Scientist: The target is a transglycosylase SLT domain-containing protein from Spirochaetota.

Target sequence: MMRSLGNYYLMDQVKTISKKHKLDPLLVTSVILSESSAYSFAVSYMNAKGLMQLMPETALAVAKGMKNGMYDKIKENPGLIYDPSINIELAVIHLKGMYQFVAKKQWDSALHIYNLSSYAFKKGQRNHSYVDGILKRVKKWKG

Starting minibinder: MSRRRRRRIDRIINKIVDKLIEKIMGGEMTNDERKELLKRLQALLEKLKSSGVKNEEVIQRLQFIISLVELILEIRS

In silico complex, binder last:
């Protein structure tokens, strides 16, 4: 019987969060690798932060909607955005929300929106390199 | 070990992990190749832990890649 070495293993966090929010853990993993190469302290030129490159204002907006105190915690300690479990869950909620409510349940559209913004997507902007790379990797991994 | 040497070792290991990520993202591996890779990565992880590597991010990234290979093998089994 294989035993987990601890509950802070990143893949265990990805699996738990993905299951909780009904997302494919391979999709979430593919996004993490594309966004940060799994560097938990990654910061972009535009100030996107952590494993899934979450903008601070997006993190706060998602946290506010959770209504579980996360908003106040992040306001008091913005460094929490870099925490792997917090970063992944806020980003997964955001991505799932874009999928359900903006992307008309199309994953390619949801990933365009995640990378760009809902505003840019609605104006016709696309990032096919990003979206196709993510989706093709998941397909290849599943065989 | 000096701070400068530790940083150099971390950079080398991170470059190795970056290359492994590229290889796994490319998807050109058979399951037998994945099994052999997994064995080698687990040995590397054990060696890094026993050698006193303390950079948690480096260890976490390697563990993540190991777990991804395990998950791919599980799904394809």
């Amino acid at each position: 019987m294989m035993r987990s070495l601890g509950n802070y293993y990143l893949m265990d966090q990805v699996k738990t969060i993905s299951k909780k929010h009904k997302l494919d853990p391979l999709l979430v993993t593919s996004v993490i690798l594309s966004e940060s190469s799994a560097y938990s302290f990654a910061v972009s030129y535009m100030n996107a932060k952590g494993l899934m490159q979450l903008m601070p204002e997006t993190a706060l907006a998602v946290a506010k909607g959770m209504k579980n105190g996360m908003y106040d915690k992040i306001k008091e300690n913005p460094g929490l955005i870099y925490d792997p479990s917090i970063n992944i869950e806020l980003a997964v909620i955001h991505l799932k929300g874009m999928y359900q409510f903006v992307a008309k349940k199309q994953w390619d559209s949801a990933l365009h929106i995640y990378n760009l913004s809902s505003y840019a997507f609605k104006k016709g902007q696309r990032n096919h390199s990003y979206v196709d790379g993510i989706l093709k990797r998941v397909k290849k991994w599943k065989g | 070990m000096s701070r400068r040497r530790r940083r150099r070792i971390d950079r080398i290991i991170n470059k190795i992990v970056d290359k492994l990520i590229e290889k796994i993202m490319g998807g050109e591996m058979t399951n037998d190749e994945r099994k052999e890779l997994l064995k080698r990565l687990q040995a590397l992880l054990e060696k890094l832990k026993s050698s006193g590597v303390k950079n948690e991010e480096v260890i976490q990234r390697l563990q993540f890649i190991i777990s991804l290979v395990e998950l791919i093998l599980e799904i394809r089994s």

All structures and binding effects here come from computation, not measurement.

The first variant combines N14V, M25Q, G26W and I72V. Binder N14 touches target Y39, M25 meets target L33 and R137, G26 hydrogen-bonds to target K140's backbone, and I72 rests on target W141. Should these edits go into affinity maturation?

Colleague: No, they are predicted to undermine binding. V14 only grazes Y39, while the other contacts persist, so the cause is unclear. The starting design remains the current lead.

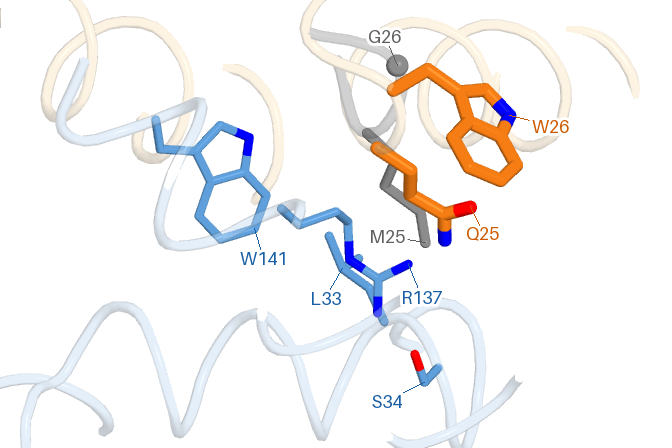
M25Q and G26W near target L33, R137 and W141, with old side chains gray, new ones orange and target residues blue. In every panel, a dashed line is a polar contact in that particular model; a bond that most other predictions lack is treated as absent in the text.

Scientist: Next, L20F and Q60T. Binder L20 has no lasting target contact, and Q60 touches target L10. Do these make a weaker binder?

Colleague: No, a stronger one, by prediction. T60 keeps L10 and hydrogen-bonds to target N7's backbone, while F20 stays off the target. Threonine's short, hydroxyl-bearing side chain may suit this spot, though neither edit is tested alone. Both enter the current lead.

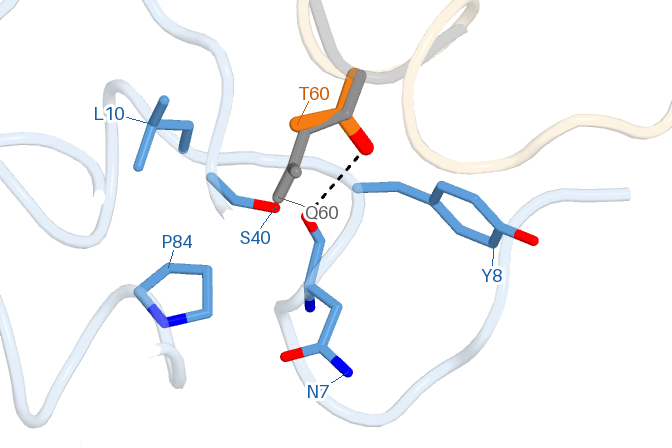
Q60T beside target N7, Y8 and L10.

Scientist: Would K49L and I72K tighten or loosen the grip? Binder K49 makes no steady contact, and I72 lies against target W141.

Colleague: Loosen it greatly, the predictions say, with no reliable binding pose. Putting a charge where isoleucine covers tryptophan is a plausible cause, but K49L could contribute.

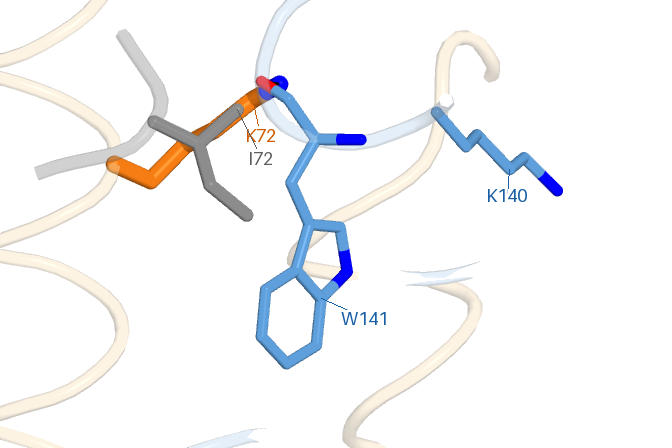
I72K beside target K140 and W141.

Scientist: Assess I24M with E57I for affinity. Binder I24 touches target W141 and hydrogen-bonds to its backbone; E57 touches target Y39 and hydrogen-bonds to target S40.

Colleague: The variant is expected to lose affinity. M24 keeps the backbone bond but not the packing. I57 touches target Y39 and F41, but its hydrocarbon side chain cannot bond to S40. Either loss might matter.

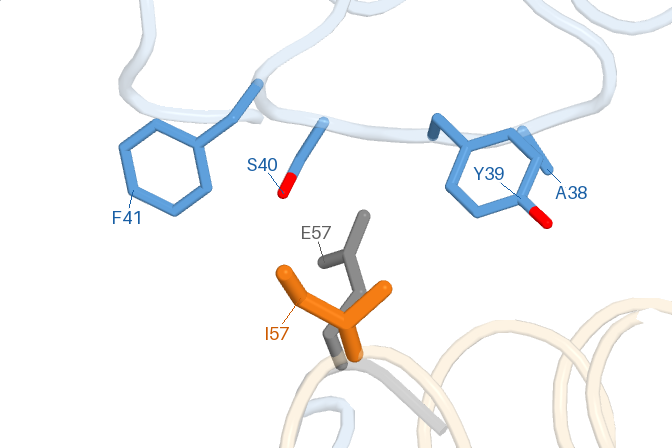
E57I near target Y39, S40 and F41.

Scientist: Should E28Q, K49R, Q63N and F64H go forward? Binder F64 nestles among target L10, M11, V14, T29, I32, L33 and A38. E28 grazes target K140, Q63 grazes target Y8, and K49 has no steady partner.

Colleague: No, predicted binding drops. H64 retains only L10, the binder shifts, and its D18 loses a hydrogen bond to target Y39. The other edited residues barely reach the target. Smaller, more polar histidine probably fills this hydrophobic pocket poorly.

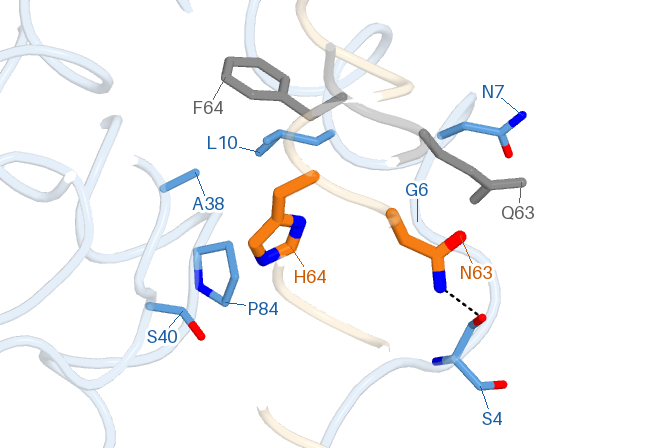
F64H and Q63N near target S4, N7, L10 and A38.

Scientist: Do N14V and E57H weaken binding? Both binder residues touch target Y39, and E57 also hydrogen-bonds to target S40.

Colleague: Yes, it is modelled as weaker. V14 still meets Y39, but H57 trades Y39 and S40 for target F41. Binder I21 and T60 also lose packing. As with I57, reaching F41 apparently doesn't make up for the losses.

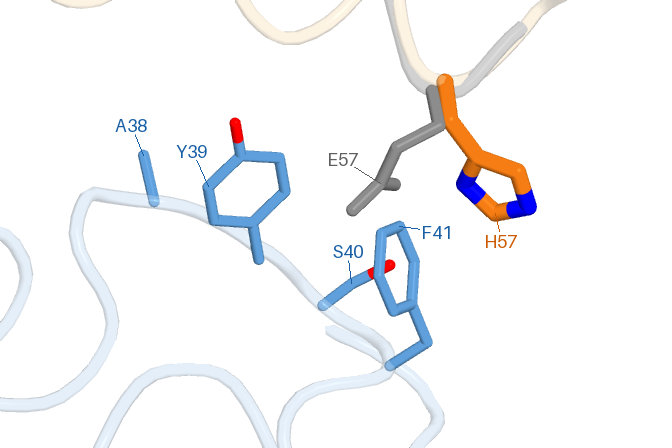
E57H near target Y39, S40 and F41.

Scientist: Would F64W and I72M tighten or loosen the grip? Binder F64 fills the pocket around target L10 and L33, and I72 touches target W141.

Colleague: Loosen it sharply in the prediction, which finds no dependable pose. Tryptophan may be too bulky for the pocket, though methionine's share is unknown.

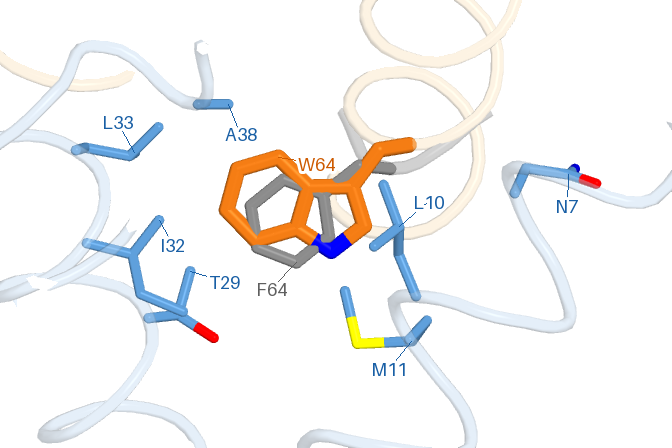
F64W among target L10, M11, I32 and L33.

Scientist: Assess D18K, R34K, Q63M and L68K. Binder D18 hydrogen-bonds to target Y39, and L68 packs against target M11, T29 and W141. R34 and Q63 brush target K140 and Y8, respectively.

Colleague: A large affinity loss is predicted, and the binder's placement becomes uncertain. K68 would bring charge into a largely nonpolar patch, and K18 cannot accept a hydrogen bond as aspartate does. Both are suspects.

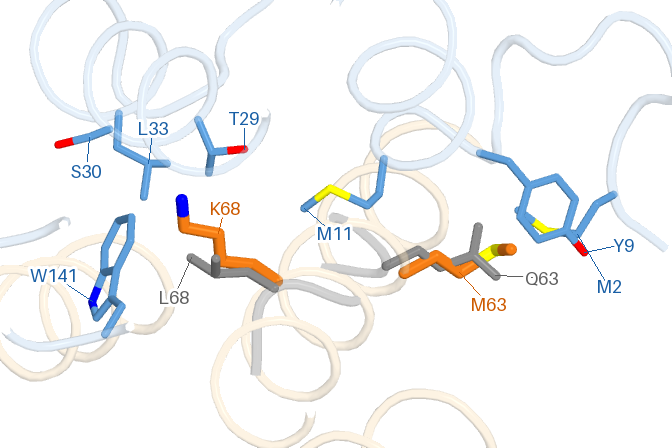
L68K and Q63M, overlaid on the earlier design's pose, near target M11, T29 and W141.

Scientist: Should we adopt R61G, S67I, I75V and R76A? Binder R61 hydrogen-bonds to target Y39 and S37's backbone, and covers target A38. S67 touches target M11, I75 meets target L26 and K142, and R76 bonds to target K140's backbone.

Colleague: No, computed binding is far poorer, with no trustworthy pose. Removing the arginine side chains probably costs polar anchors, and glycine can destabilize a helix, but the effects can't be separated.

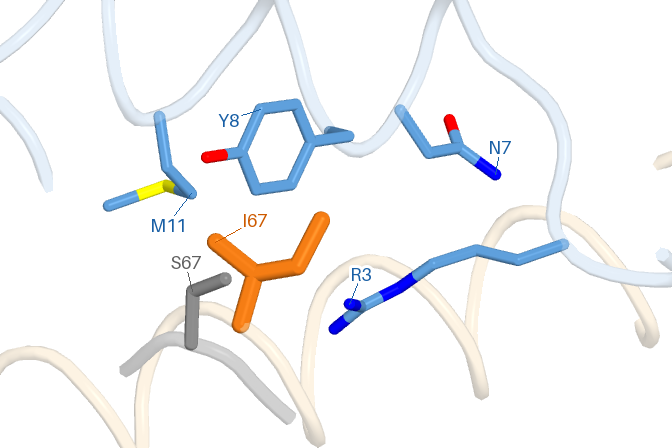
S67I near target R3, N7 and M11.

Scientist: Do I24F, M25V, E56Y and I59L make a weaker binder? Binder I24 packs and backbone-bonds with target W141, and M25 meets target L33 and R137. E56 hydrogen-bonds to target Y8, which I59 skims.

Colleague: Yes, weaker in the model. F24 loses the backbone bond, and V25 trades L33 for W141. Y56 packs against target L5 and Y8 without the hydrogen bond, and L59 loses touch. The added packing may not repay the lost bonds.

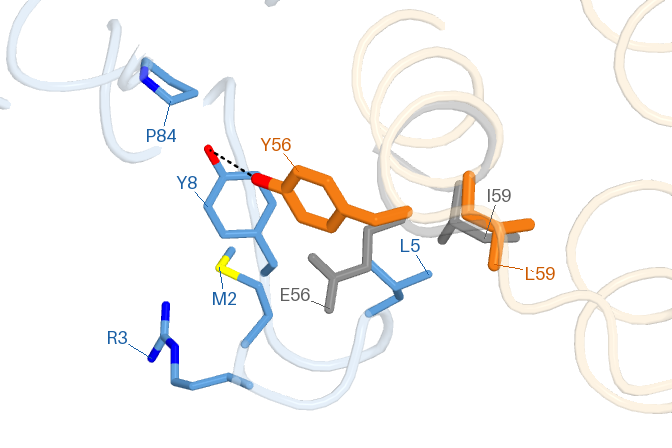
E56Y and I59L near target L5 and Y8.

Scientist: Would F64I and L68F tighten or loosen the grip? Binder F64 occupies the hydrophobic pocket, with L68 alongside on target M11, T29 and W141.

Colleague: They are predicted to loosen it greatly. The binder shifts, with I64 on target L10, A38 and L51, and F68 taking over target T29, I32 and L33. Binder E74 gains a salt bridge to target K15, but D18's bond to target Y39 goes. Moving the ring one helical turn seems to pull the interface out of register.

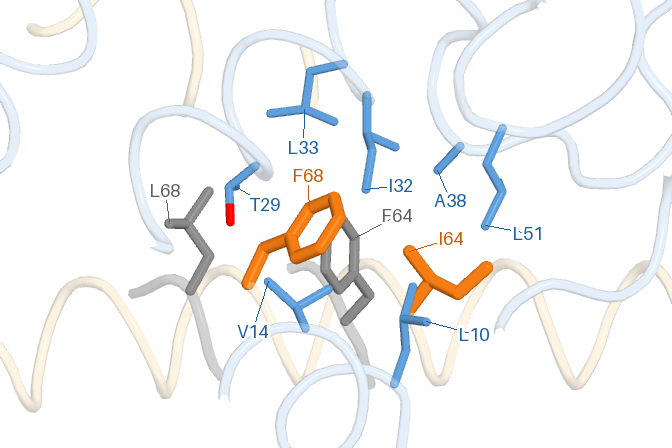
F64I and L68F among target L10, T29, I32, L33 and L51.

Scientist: Assess D18A, M25Q, E28D and I75F. Binder D18 bonds to target Y39, M25 touches target L33 and R137, E28 grazes target K140, and I75 meets target L26 and K142.

Colleague: Expect a large loss of affinity. D28 forms a salt bridge with K140 and F75 keeps its partners, but A18 leaves Y39 and Q25 leaves L33. Those losses may outweigh the new bridge.

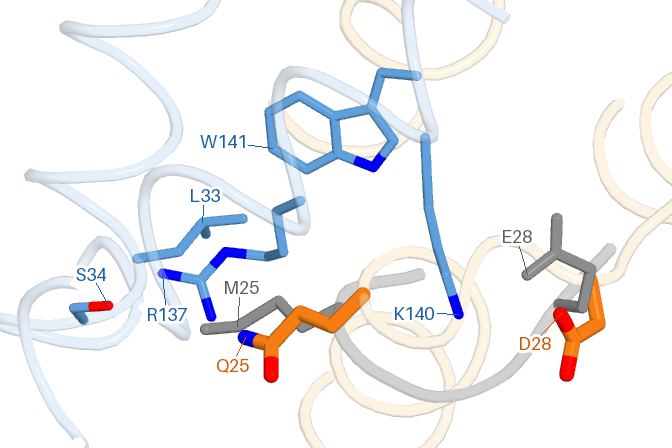
M25Q and E28D near target L33, R137 and K140.

Scientist: Should E28D, Q42K, I59Y and S67D go into affinity maturation? Binder E28 and I59 brush target K140 and Y8, S67 touches target M11, and Q42 has no steady contact.

Colleague: Yes, they are predicted to boost binding. D28 pairs with K140, and D67 forms a salt bridge with target R3 while keeping M11. K42 and Y59 have no steady partners, and binder E57 loses its bond to target S40's backbone. Matching the target's positive charges probably helps, though no edit is isolated. All four join the current lead.

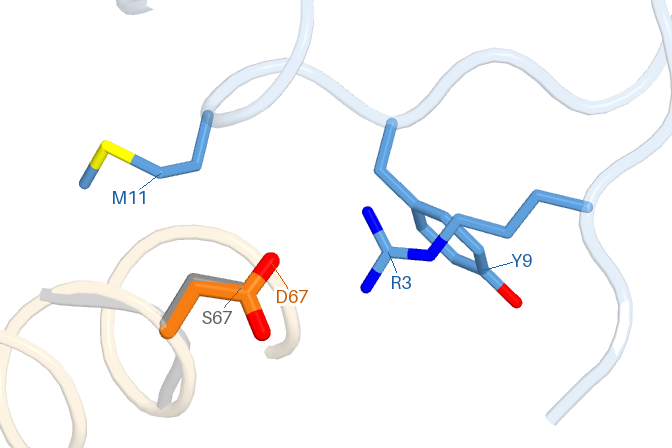
S67D beside target R3 and M11.

Scientist: Do G26D and K54Q weaken binding? Binder G26 now only grazes target K140, and K54 makes no lasting contact.

Colleague: No, predicted binding is about unchanged. D26 forms no salt bridge and Q54 stays off the target, although binder T60 gains contact with target Y8. A nearby acid apparently isn't enough without pairing. The current lead stays.

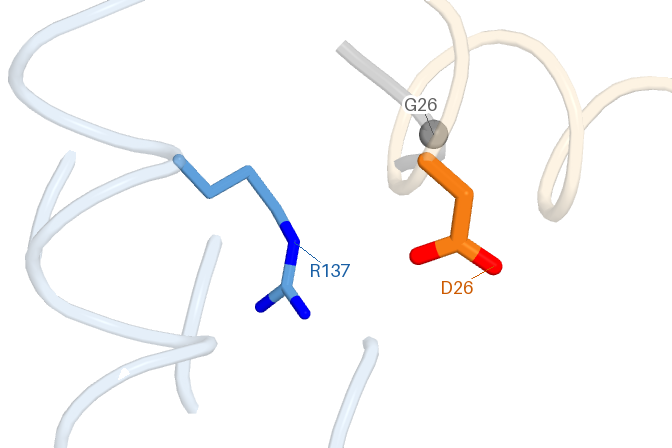
G26D near target R137.

Scientist: Would N14V, D18M, I21T and L68T tighten or loosen the grip? Binder N14 and D18 hold target Y39, I21 touches target L33 and S37, and L68 spans target M11, T29 and W141.

Colleague: Loosen it, by prediction. V14 and M18 let go of Y39, and binder R61 loses its bond to it. T21 barely reaches L33, and T68 keeps only T29. Threonine is probably too small and polar for these sites, and the Y39 losses may add to that.

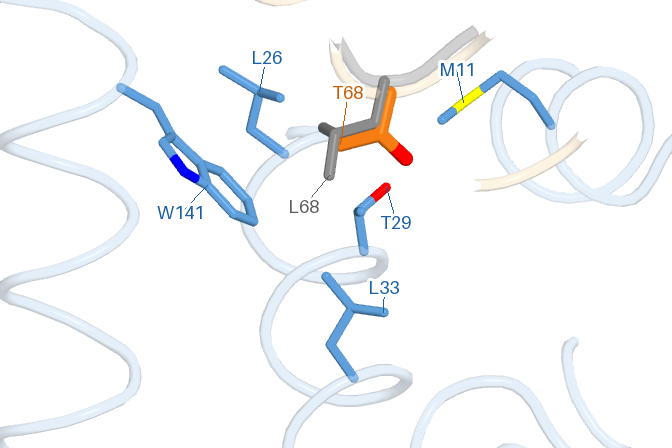
L68T near target M11, T29 and W141.

Scientist: Assess I21L, I24P, E57V and F64I. Binder I21 meets target L33 and S37, I24 bonds to target W141's backbone, E57 touches target Y39, and F64 fills the pocket.

Colleague: The variant is predicted to lose much affinity. The binder shifts, and I64 again touches only target L10, A38 and L51. L21 trades S37 for target R137, P24 and V57 lose contact, and binder N14 and D18 leave Y39. Poor pocket filling and a helix-disrupting proline are plausible causes.

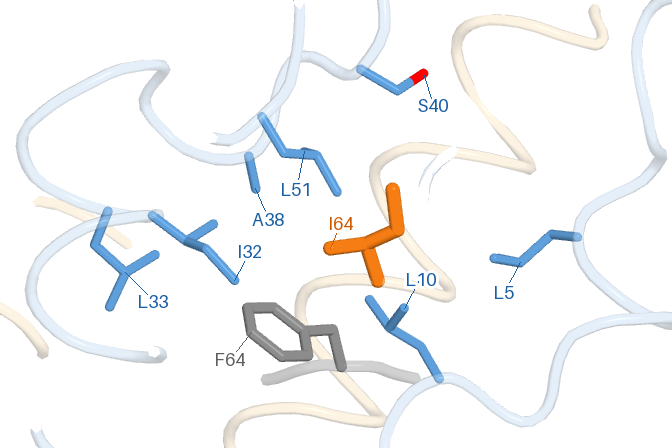
F64I near target L10, A38 and L51.

Scientist: Which design comes out best overall?

Colleague: The one carrying L20F, E28D, Q42K, I59Y, Q60T and S67D. It is predicted to bind far better than the start, with a confidently modelled interface.

Final sequence: MSRRRRRRIDRIINKIVDKFIEKIMGGDMTNDERKELLKRLKALLEKLKSSGVKNEEVYTRLQFIIDLVELILEIRS

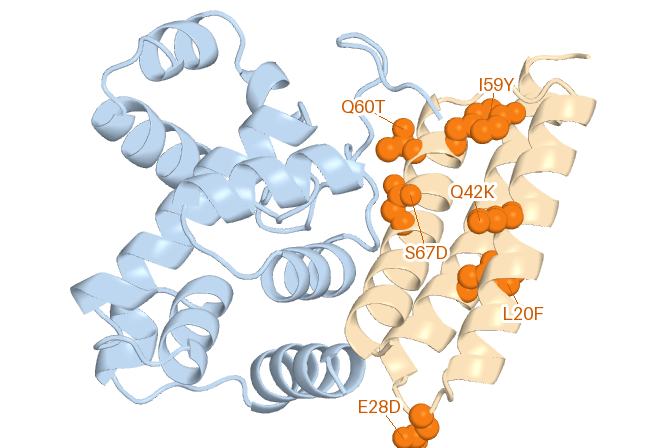
The final complex, with the target pale blue, the binder pale orange and side chains that differ from the start as orange spheres.

Scientist: What does this target want from a binder?

Colleague: The predictions favor a closely fitted hydrophobic center. Binder F64 fills the pocket around target L10, M11, I32 and L33, supported by aliphatic I21, M25, L68, I72 and I75 across target L26, L33 and W141. Target Y39 is best held by polar partners: binder N14, D18, E57 and R61. At the edges, the favored design has T60 on target L10, R76 bonding to target K140's backbone, and the aspartates D28 and D67 pairing with target K140 and R3.

Since edits always come in groups, each warning is an inference. The predictions argue against replacing binder F64, putting lysine at binder positions 68 or 72, shrinking the hydrophobic side chains, or giving up the polar contacts around target Y39.